# Reading a minibinder's interface with a pyridoxamine 5'-phosphate oxidase domain protein

The surface our binder covers combines a helical stretch of hydrophobic and charged side chains with a neighbouring patch of strands and loops. It belongs to a pyridoxamine 5'-phosphate oxidase N-terminal domain-containing protein from Marinilabiliales.

Target sequence: MNINDYISFAAANPVCYLATCEGDQPRVRTVLLFFADKTGFYFGTLSPKDLSKQLHHNPKVEVCFYNNPRDMAQAKQMRLTGVVEFVNDPEMIHRLHEARLYLDDISGYDLEPISEIFRVTAGDVHFWTLSDVMNEENVEHLVF

Starting minibinder, 67 residues in three helices: QIDYKFSRKIIAKSDNETLKRILAALKYNADAYAKAGFDRDGKPELFVAFLRRMIELLEAELKRRGQ

Backbone model:
């Protein structure tokens, strides 16, 4: 398995579950992957949200992507562990805002000024399927 | 009720390449949420339908521009 297999799985299943720490309390929510490529896995948030506050305090995360198949024999997860960094790139933030323009209509605000991007550029990633039950020691991990 | 005020303003002022990027993103997002079965209200059909109305707005504007 190489990083492209993981990038492809994330792109095919971009609604994922992002875990963070608030002190010693685990927190989790769904997030939508902005994009992934060889430079990392990119996500958006808004600066007033609890997610942003938690990440600024402790950038350690785990992300779970799931393919939600109709046939459970095809059930597959991708688990990504890493440390996030925020991206201070106004053009990328502008692109994120364009891609999620409907959020302005839902919220009633121009969200671009409070939009943030964070990414995972390095860490540990693996797949998990039903064949891995009782076989976790043999699951292939990619450190990247 | 959402009247798409912010989206209509951005659509009106954007060039064709920007509109095509926004349209591609909306289609991707609508498909992603439909596949995942998740949205804000736990009824992805309602949120996906909202996104598809946005897609219709962009497609109508691109058609008006001959795109």
């Amino acid at each position: 398995m190489n990083i492209n297999d993981y990038i492809s799985f994330a792109a095919a299943n971009p609604v994922c579950y992002l875990a963070t720490c608030e002190g010693d309390q685990p927190r989790v929510r769904t997030v939508l992957l902005f994009f992934a490529d060889k430079t990392g896995f990119y996500f958006g948030t808004l600066s007033p949200k609890d997610l942003s506050k938690q990440l600024h305090h402790n950038p350690k995360v785990e992300v779970c992507f799931y393919n939600n198949p109709r046939d459970m024999a095809q059930a597959k997860q991708m688990r990504l562990t890493g440390v996030v960094e925020f991206v201070n790139d106004p053009e990328m933030i502008h692109r994120l805002h364009e891609a999620r323009l409907y959020l302005d209509d839902i919220s009633g605000y121009d969200l671009e000024p409070i939009s943030e991007i964070f990414r995972v550029t390095a860490g540990d990633v693996h797949f998990w399927t039903l064949s891995d039950v009782m076989n976790e020691e043999n699951v292939e991990h990619l450190v990247f | 009720q959402i009247d798409y005020k912010f989206s209509r303003k951005i659509i009106a002022k954007s060039d064709n390449e920007t509109l095509k990027r926004i349209l591609a993103a909306l289609k991707y997002n609508a498909d992603a949420y439909a596949k995942a079965g998740f949205d804000r209200d736990g009824k992805p059909e309602l949120f996906v339908a909202f996104l598809r109305r946005m897609i219709e707005l962009l497609e109508a504007e691109l058609k008006r521009r001959g795109q």

None of these binders has been made or tested; structures and binding effects alike are computed. Every substitution is in the binder, and each variant is compared with the working design, the best so far.

## 1. Leu51→Ala

Problem: Suppose we can afford only variants that improve binding. Does Leu51→Ala qualify?

Solution: It doesn't; predicted binding is flat. Alanine in helix 3 still meets target Tyr102, though binder Phe47 loses contact with that ring. Leucine's extra bulk seems dispensable, but the starting design stays.

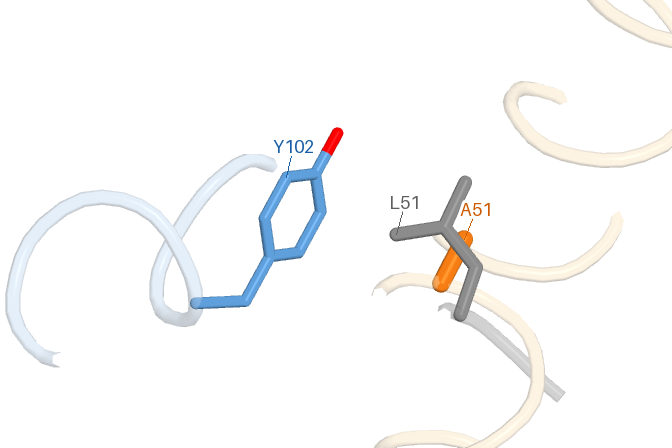
Leu51→Ala beside target Tyr102, with the old side chain gray, the new one orange and the target blue. Throughout, dashed lines are the polar contacts of just the one model drawn; the text counts only contacts that most of the models share.

## 2. Phe6→Met/Ala25→Met

Problem: How should Phe6→Met/Ala25→Met compare with the working design?

Solution: Predicted binding is comparable. In helix 1, Met6 covers much the same surface as phenylalanine, trading packing against target Asp105 for Asp110. In helix 2, Met25 touches target Ala99 as alanine does. Neither is adopted.

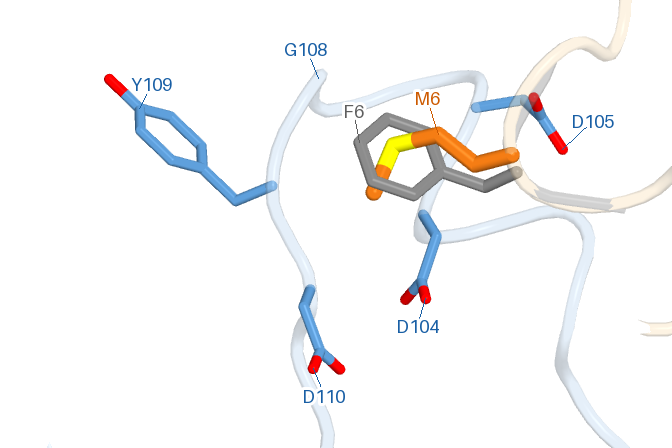
Phe6→Met with target Asp104, Asp105, Gly108, Tyr109 and Asp110.

## 3. Ile2→Val

Problem: What would you expect from Ile2→Val?

Solution: Expect roughly unchanged binding. The shorter side chain in the binder's opening loop keeps target Asp105 but loses Ile106, a contact that apparently matters little. Isoleucine stays.

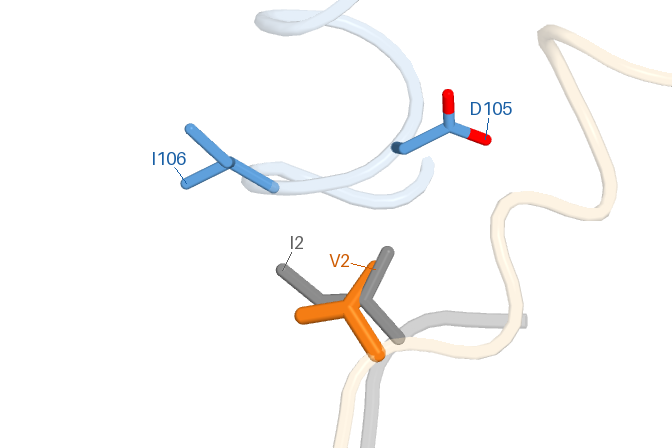
Ile2→Val with target Asp105 and Ile106.

## 4. Tyr28→Ile/Phe38→Thr

Problem: Is Tyr28→Ile/Phe38→Thr deleterious?

Solution: No, it is predicted to be neutral. Tyr28, in helix 2, hydrogen-bonds to the backbone of target Ala11 and rests against Pro14; isoleucine holds neither contact. Binder loop position 38 only grazes the target either way. The contacts don't explain why the loss is tolerated. Neither substitution is kept.

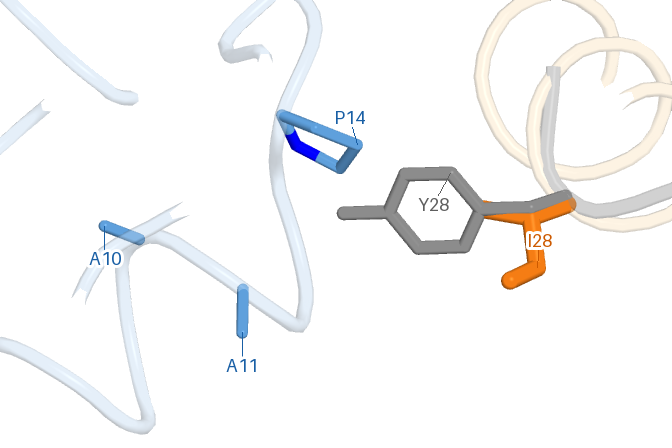
Tyr28→Ile with target Ala10, Ala11 and Pro14.

## 5. Phe50→Val

Problem: How does Phe50→Val alter the interaction?

Solution: The modelled interaction is greatly enhanced. Valine in helix 3 retains both target partners, Tyr102 and Ile106. Elsewhere, binder Tyr4 and Phe6 gain target Asp105 and Asp110 respectively, while binder Ser7 and Phe47 lose some packing. Perhaps the large ring crowds the interface and valine lets it settle. This becomes the working design.

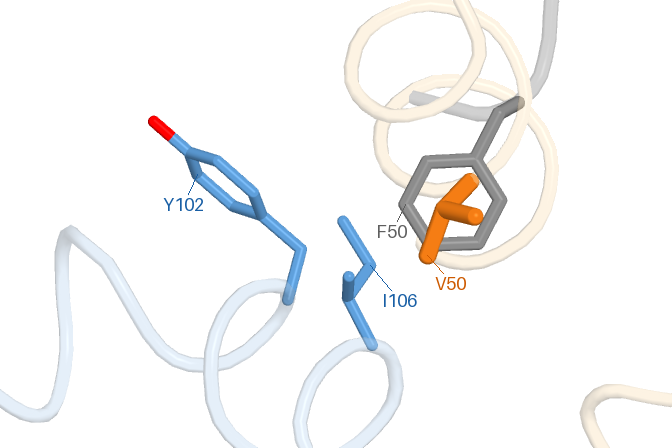
Phe50→Val with target Tyr102 and Ile106.

## 6. Tyr28→Ile/Ala36→Ser

Problem: What does Tyr28→Ile/Ala36→Ser do to the interaction?

Solution: It loosens the predicted interaction sharply. Ile28 again loses target Ala11 and Pro14. Further along helix 2, polar Ser36 only brushes target Val15, where alanine sits snugly. Hydrogen bonds from binder Asn29 to target Ala99 and binder Lys35 to target Asn68 also disappear. We cannot apportion the blame, and keep neither.

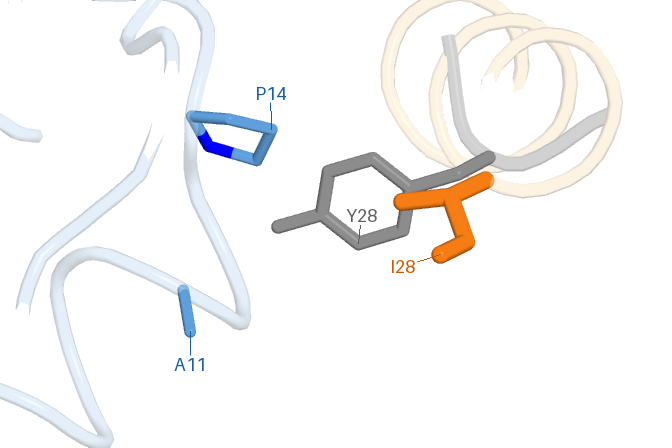
Tyr28→Ile with target Ala11 and Pro14.

## 7. Phe6→Gly/Ala36→Tyr

Problem: If only improvements merit our budget, does Phe6→Gly/Ala36→Tyr qualify?

Solution: It doesn't; predicted binding falls steeply. Glycine gives up phenylalanine's broad contact with target Asp104, Asp105 and the following loop, and binder Lys5 loses its backbone hydrogen bond to Asp105. Tyr36 adds hydrogen bonds to the backbone of target Val15 and Tyr66, yet these don't rescue the pair, which is dropped.

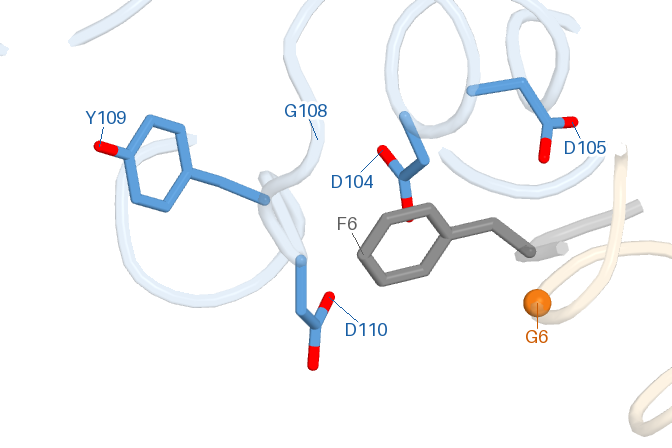
Phe6→Gly with target Asp104, Asp105 and Gly108 through Asp110.

## 8. Phe6→Ile/Arg21→Met

Problem: What is the expected outcome of Phe6→Ile/Arg21→Met?

Solution: Binding is predicted to be severely impaired. The variant removes the Phe6 ring and, in helix 2, Arg21's salt bridge to target Glu98. Either loss could matter, but no reliable bound structure emerges, so the new contacts are unknown. The working design stands.

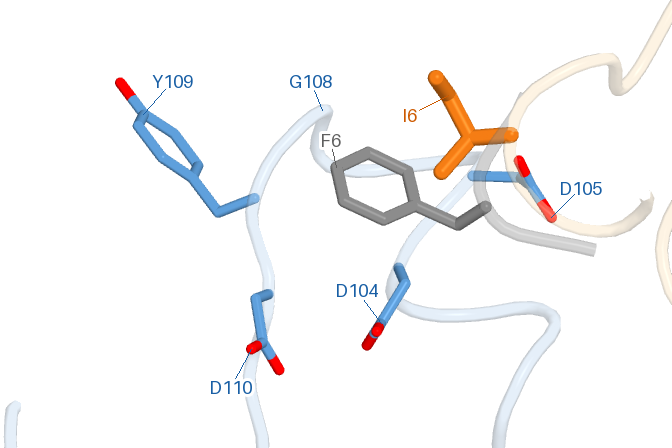
Phe6→Ile laid onto the earlier design's pose, with target Asp104, Asp105 and Gly108 through Asp110.

## 9. Tyr28→His

Problem: What would you expect if Tyr28→His were tested?

Solution: Expect much weaker binding. Histidine may be too short to reach target Ala11 as tyrosine does, but variant 4 tolerates losing that bond, albeit in a different background. With the binder's placement uncertain, the cause remains open. Tyrosine stays.

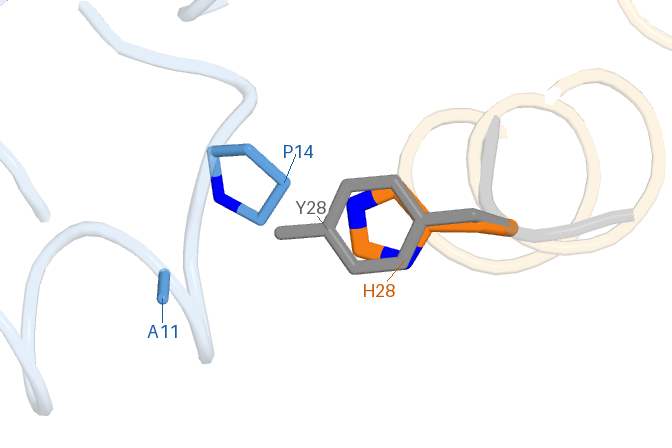
Tyr28→His laid onto the earlier design's pose, with target Ala11 and Pro14.

## 10. Phe47→Ile/Leu51→Ala

Problem: Is Phe47→Ile/Leu51→Ala deleterious?

Solution: No; it is predicted to be advantageous. In helix 3, Phe47 merely skims target Tyr102 and Ile106, whereas Ile47 nestles against Tyr102. Ala51 still touches that ring, and binder Asn29 regains a hydrogen bond to it. Since Leu51→Ala alone is neutral in the starting design, the gain may come from Ile47 or from the smaller residues fitting together. Both are carried forward.

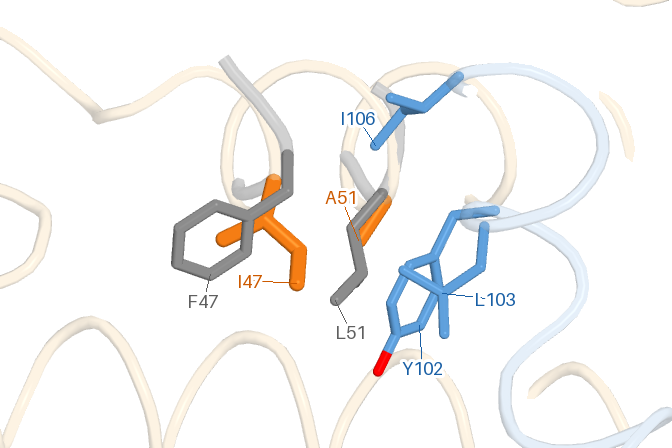
Phe47→Ile/Leu51→Ala with target Tyr102, Leu103 and Ile106.

## 11. Leu26→Val/Met54→Val

Problem: How does Leu26→Val/Met54→Val alter the interaction?

Solution: The computed interaction is enhanced. Val26 in helix 2 keeps target Tyr102, and Val54 in helix 3 keeps Leu101 and Tyr102. Binder Ser7 and Ile22 now reach target Leu101, although binder Val50 leaves Tyr102. Shorter side chains plausibly let their neighbours approach. Both valines join the working design.

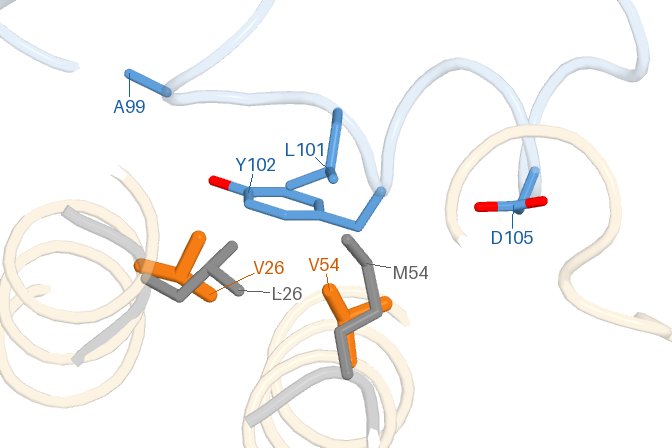
Leu26→Val/Met54→Val with target Ala99, Leu101, Tyr102 and Asp105.

## 12. Ser7→Phe

Problem: What does Ser7→Phe do to the interaction?

Solution: It greatly loosens the modelled interaction. Phenylalanine in helix 1 preserves the backbone hydrogen bond to target Asp105 and the contact with Leu101, but cannot replace serine's side-chain bond to Asp105. Binder Val54 also loses Leu101. The missing hydroxyl and added bulk probably both hurt, so serine stays.

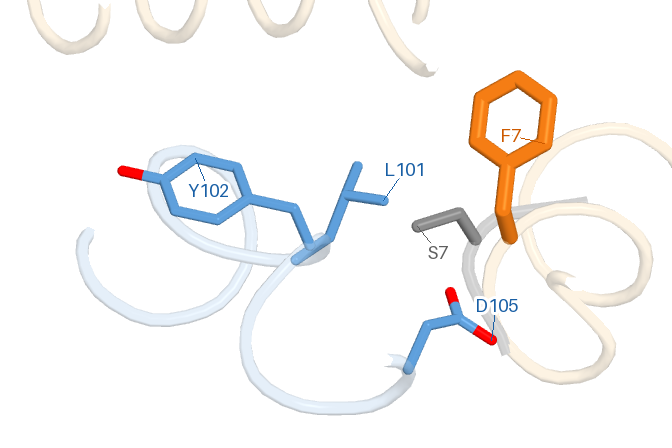
Ser7→Phe with target Leu101, Tyr102 and Asp105.

## 13. Ser7→Asp/Ile10→Leu

Problem: Does Ser7→Asp/Ile10→Leu qualify for a budget reserved for improvements?

Solution: It doesn't; predicted binding drops sharply. Both helix 1 positions lose steady contact with the target, including their packing against Leu101 and serine's bonds to Asp105. Aspartate may be repelled by that target carboxylate, though leucine's share isn't isolated. Neither is retained.

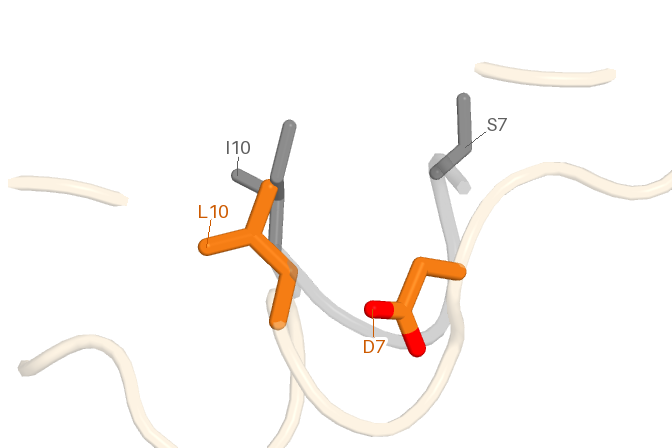
Ser7→Asp/Ile10→Leu, with the old binder laid onto the new pose and no target residue near enough to draw.

## 14. Tyr28→Leu/Ala36→Met

Problem: How should Tyr28→Leu/Ala36→Met fare against the working design?

Solution: Predicted binding is impaired. Leu28 loses target Ala11 and Pro14, while Met36 extends beyond target Val15 to Tyr17 and Asn68. Binder Lys35 switches a hydrogen bond from the backbone of target Ala12 to that of Asn67, suggesting a local rearrangement. We set the pair aside.

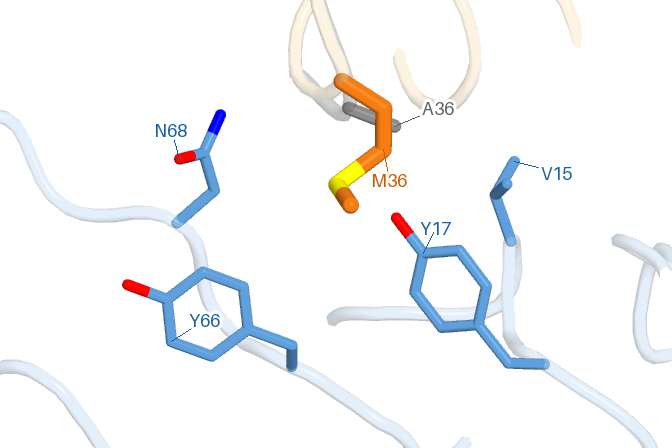
Ala36→Met with target Val15, Tyr17, Tyr66 and Asn68.

## 15. Ser7→Phe/Ile22→His

Problem: What would you expect from Ser7→Phe/Ile22→His?

Solution: Expect far weaker binding. Phe7 again lacks the hydroxyl bond to target Asp105. In helix 2, His22 exchanges isoleucine's packing against target Glu98 and Leu101 for a hydrogen bond to the Glu98 backbone. Binder positions 7 and 54 lose Leu101 too, which probably contributes. Neither substitution is kept.

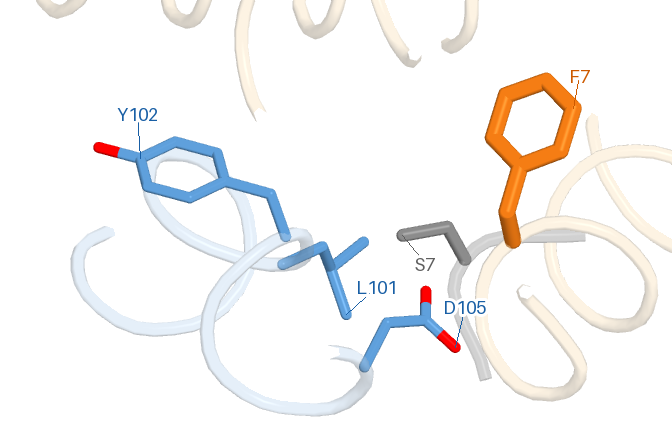
Ser7→Phe with target Leu101, Tyr102 and Asp105.

## 16. Asn29→Ile/Tyr33→Ile

Problem: Is Asn29→Ile/Tyr33→Ile deleterious?

Solution: Yes, it is predicted to be. In helix 2, Ile29 touches target Pro14, Leu32 and Tyr102 but cannot make asparagine's hydrogen bonds to Tyr102 and the Ala99 backbone. Ile33 keeps target Leu32 and loses Val15. The new hydrophobic contacts seem a poor exchange, and the working design stands.

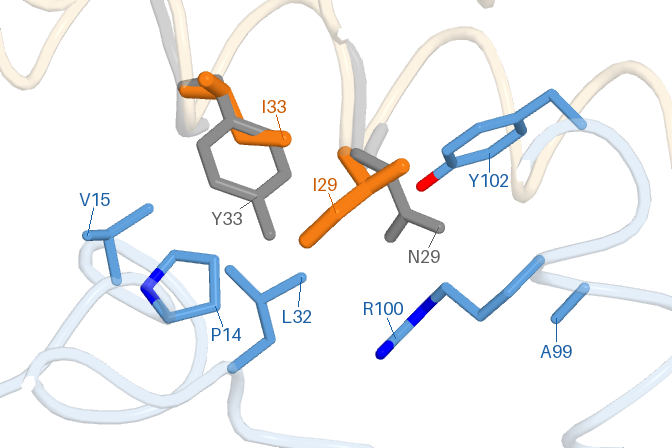
Asn29→Ile/Tyr33→Ile with target Pro14, Val15, Leu32, Ala99 and Tyr102.

## What the target wants

The best design overall carries Leu26→Val/Phe47→Ile/Phe50→Val/Leu51→Ala/Met54→Val. It is predicted to bind far better than the start, through a confidently modelled interface.

Final sequence: QIDYKFSRKIIAKSDNETLKRILAAVKYNADAYAKAGFDRDGKPELIVAVARRVIELLEAELKRRGQ

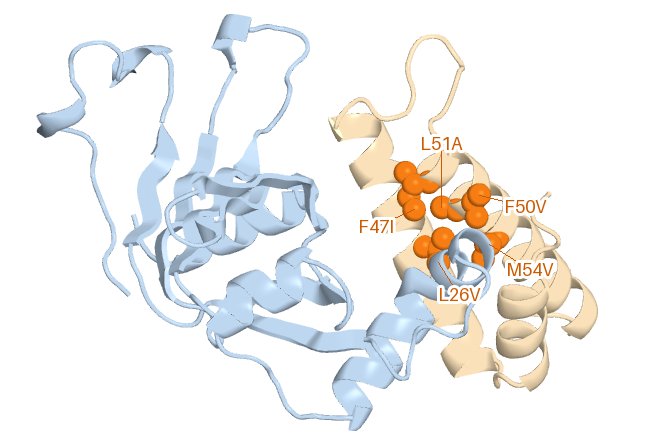
The final complex, with the target pale blue, the binder pale orange and side chains that differ from the start as orange spheres.

Around target Leu101, Tyr102 and Ile106, the predictions favor compact aliphatic side chains on the binder: valine at 26, 50 and 54, isoleucine at 47 and alanine at 51. Only Val50 shows its benefit in isolation.

Near target Asp105, they favor a small hydrogen-bond donor at binder position 7 and a sizeable hydrophobic residue, phenylalanine or methionine, at 6. Along binder helix 2, they favor keeping charged Arg21, hydrophobic Ile22, hydrogen-bonding Tyr28 and Asn29, aromatic Tyr33 and small Ala36, although most of that evidence comes from paired substitutions.

They argue against phenylalanine at 7 or 50 and histidine at 28, and, less directly, against an acid at 7, glycine or isoleucine at 6, and trading Asn29's hydrogen bonds for hydrophobic contact.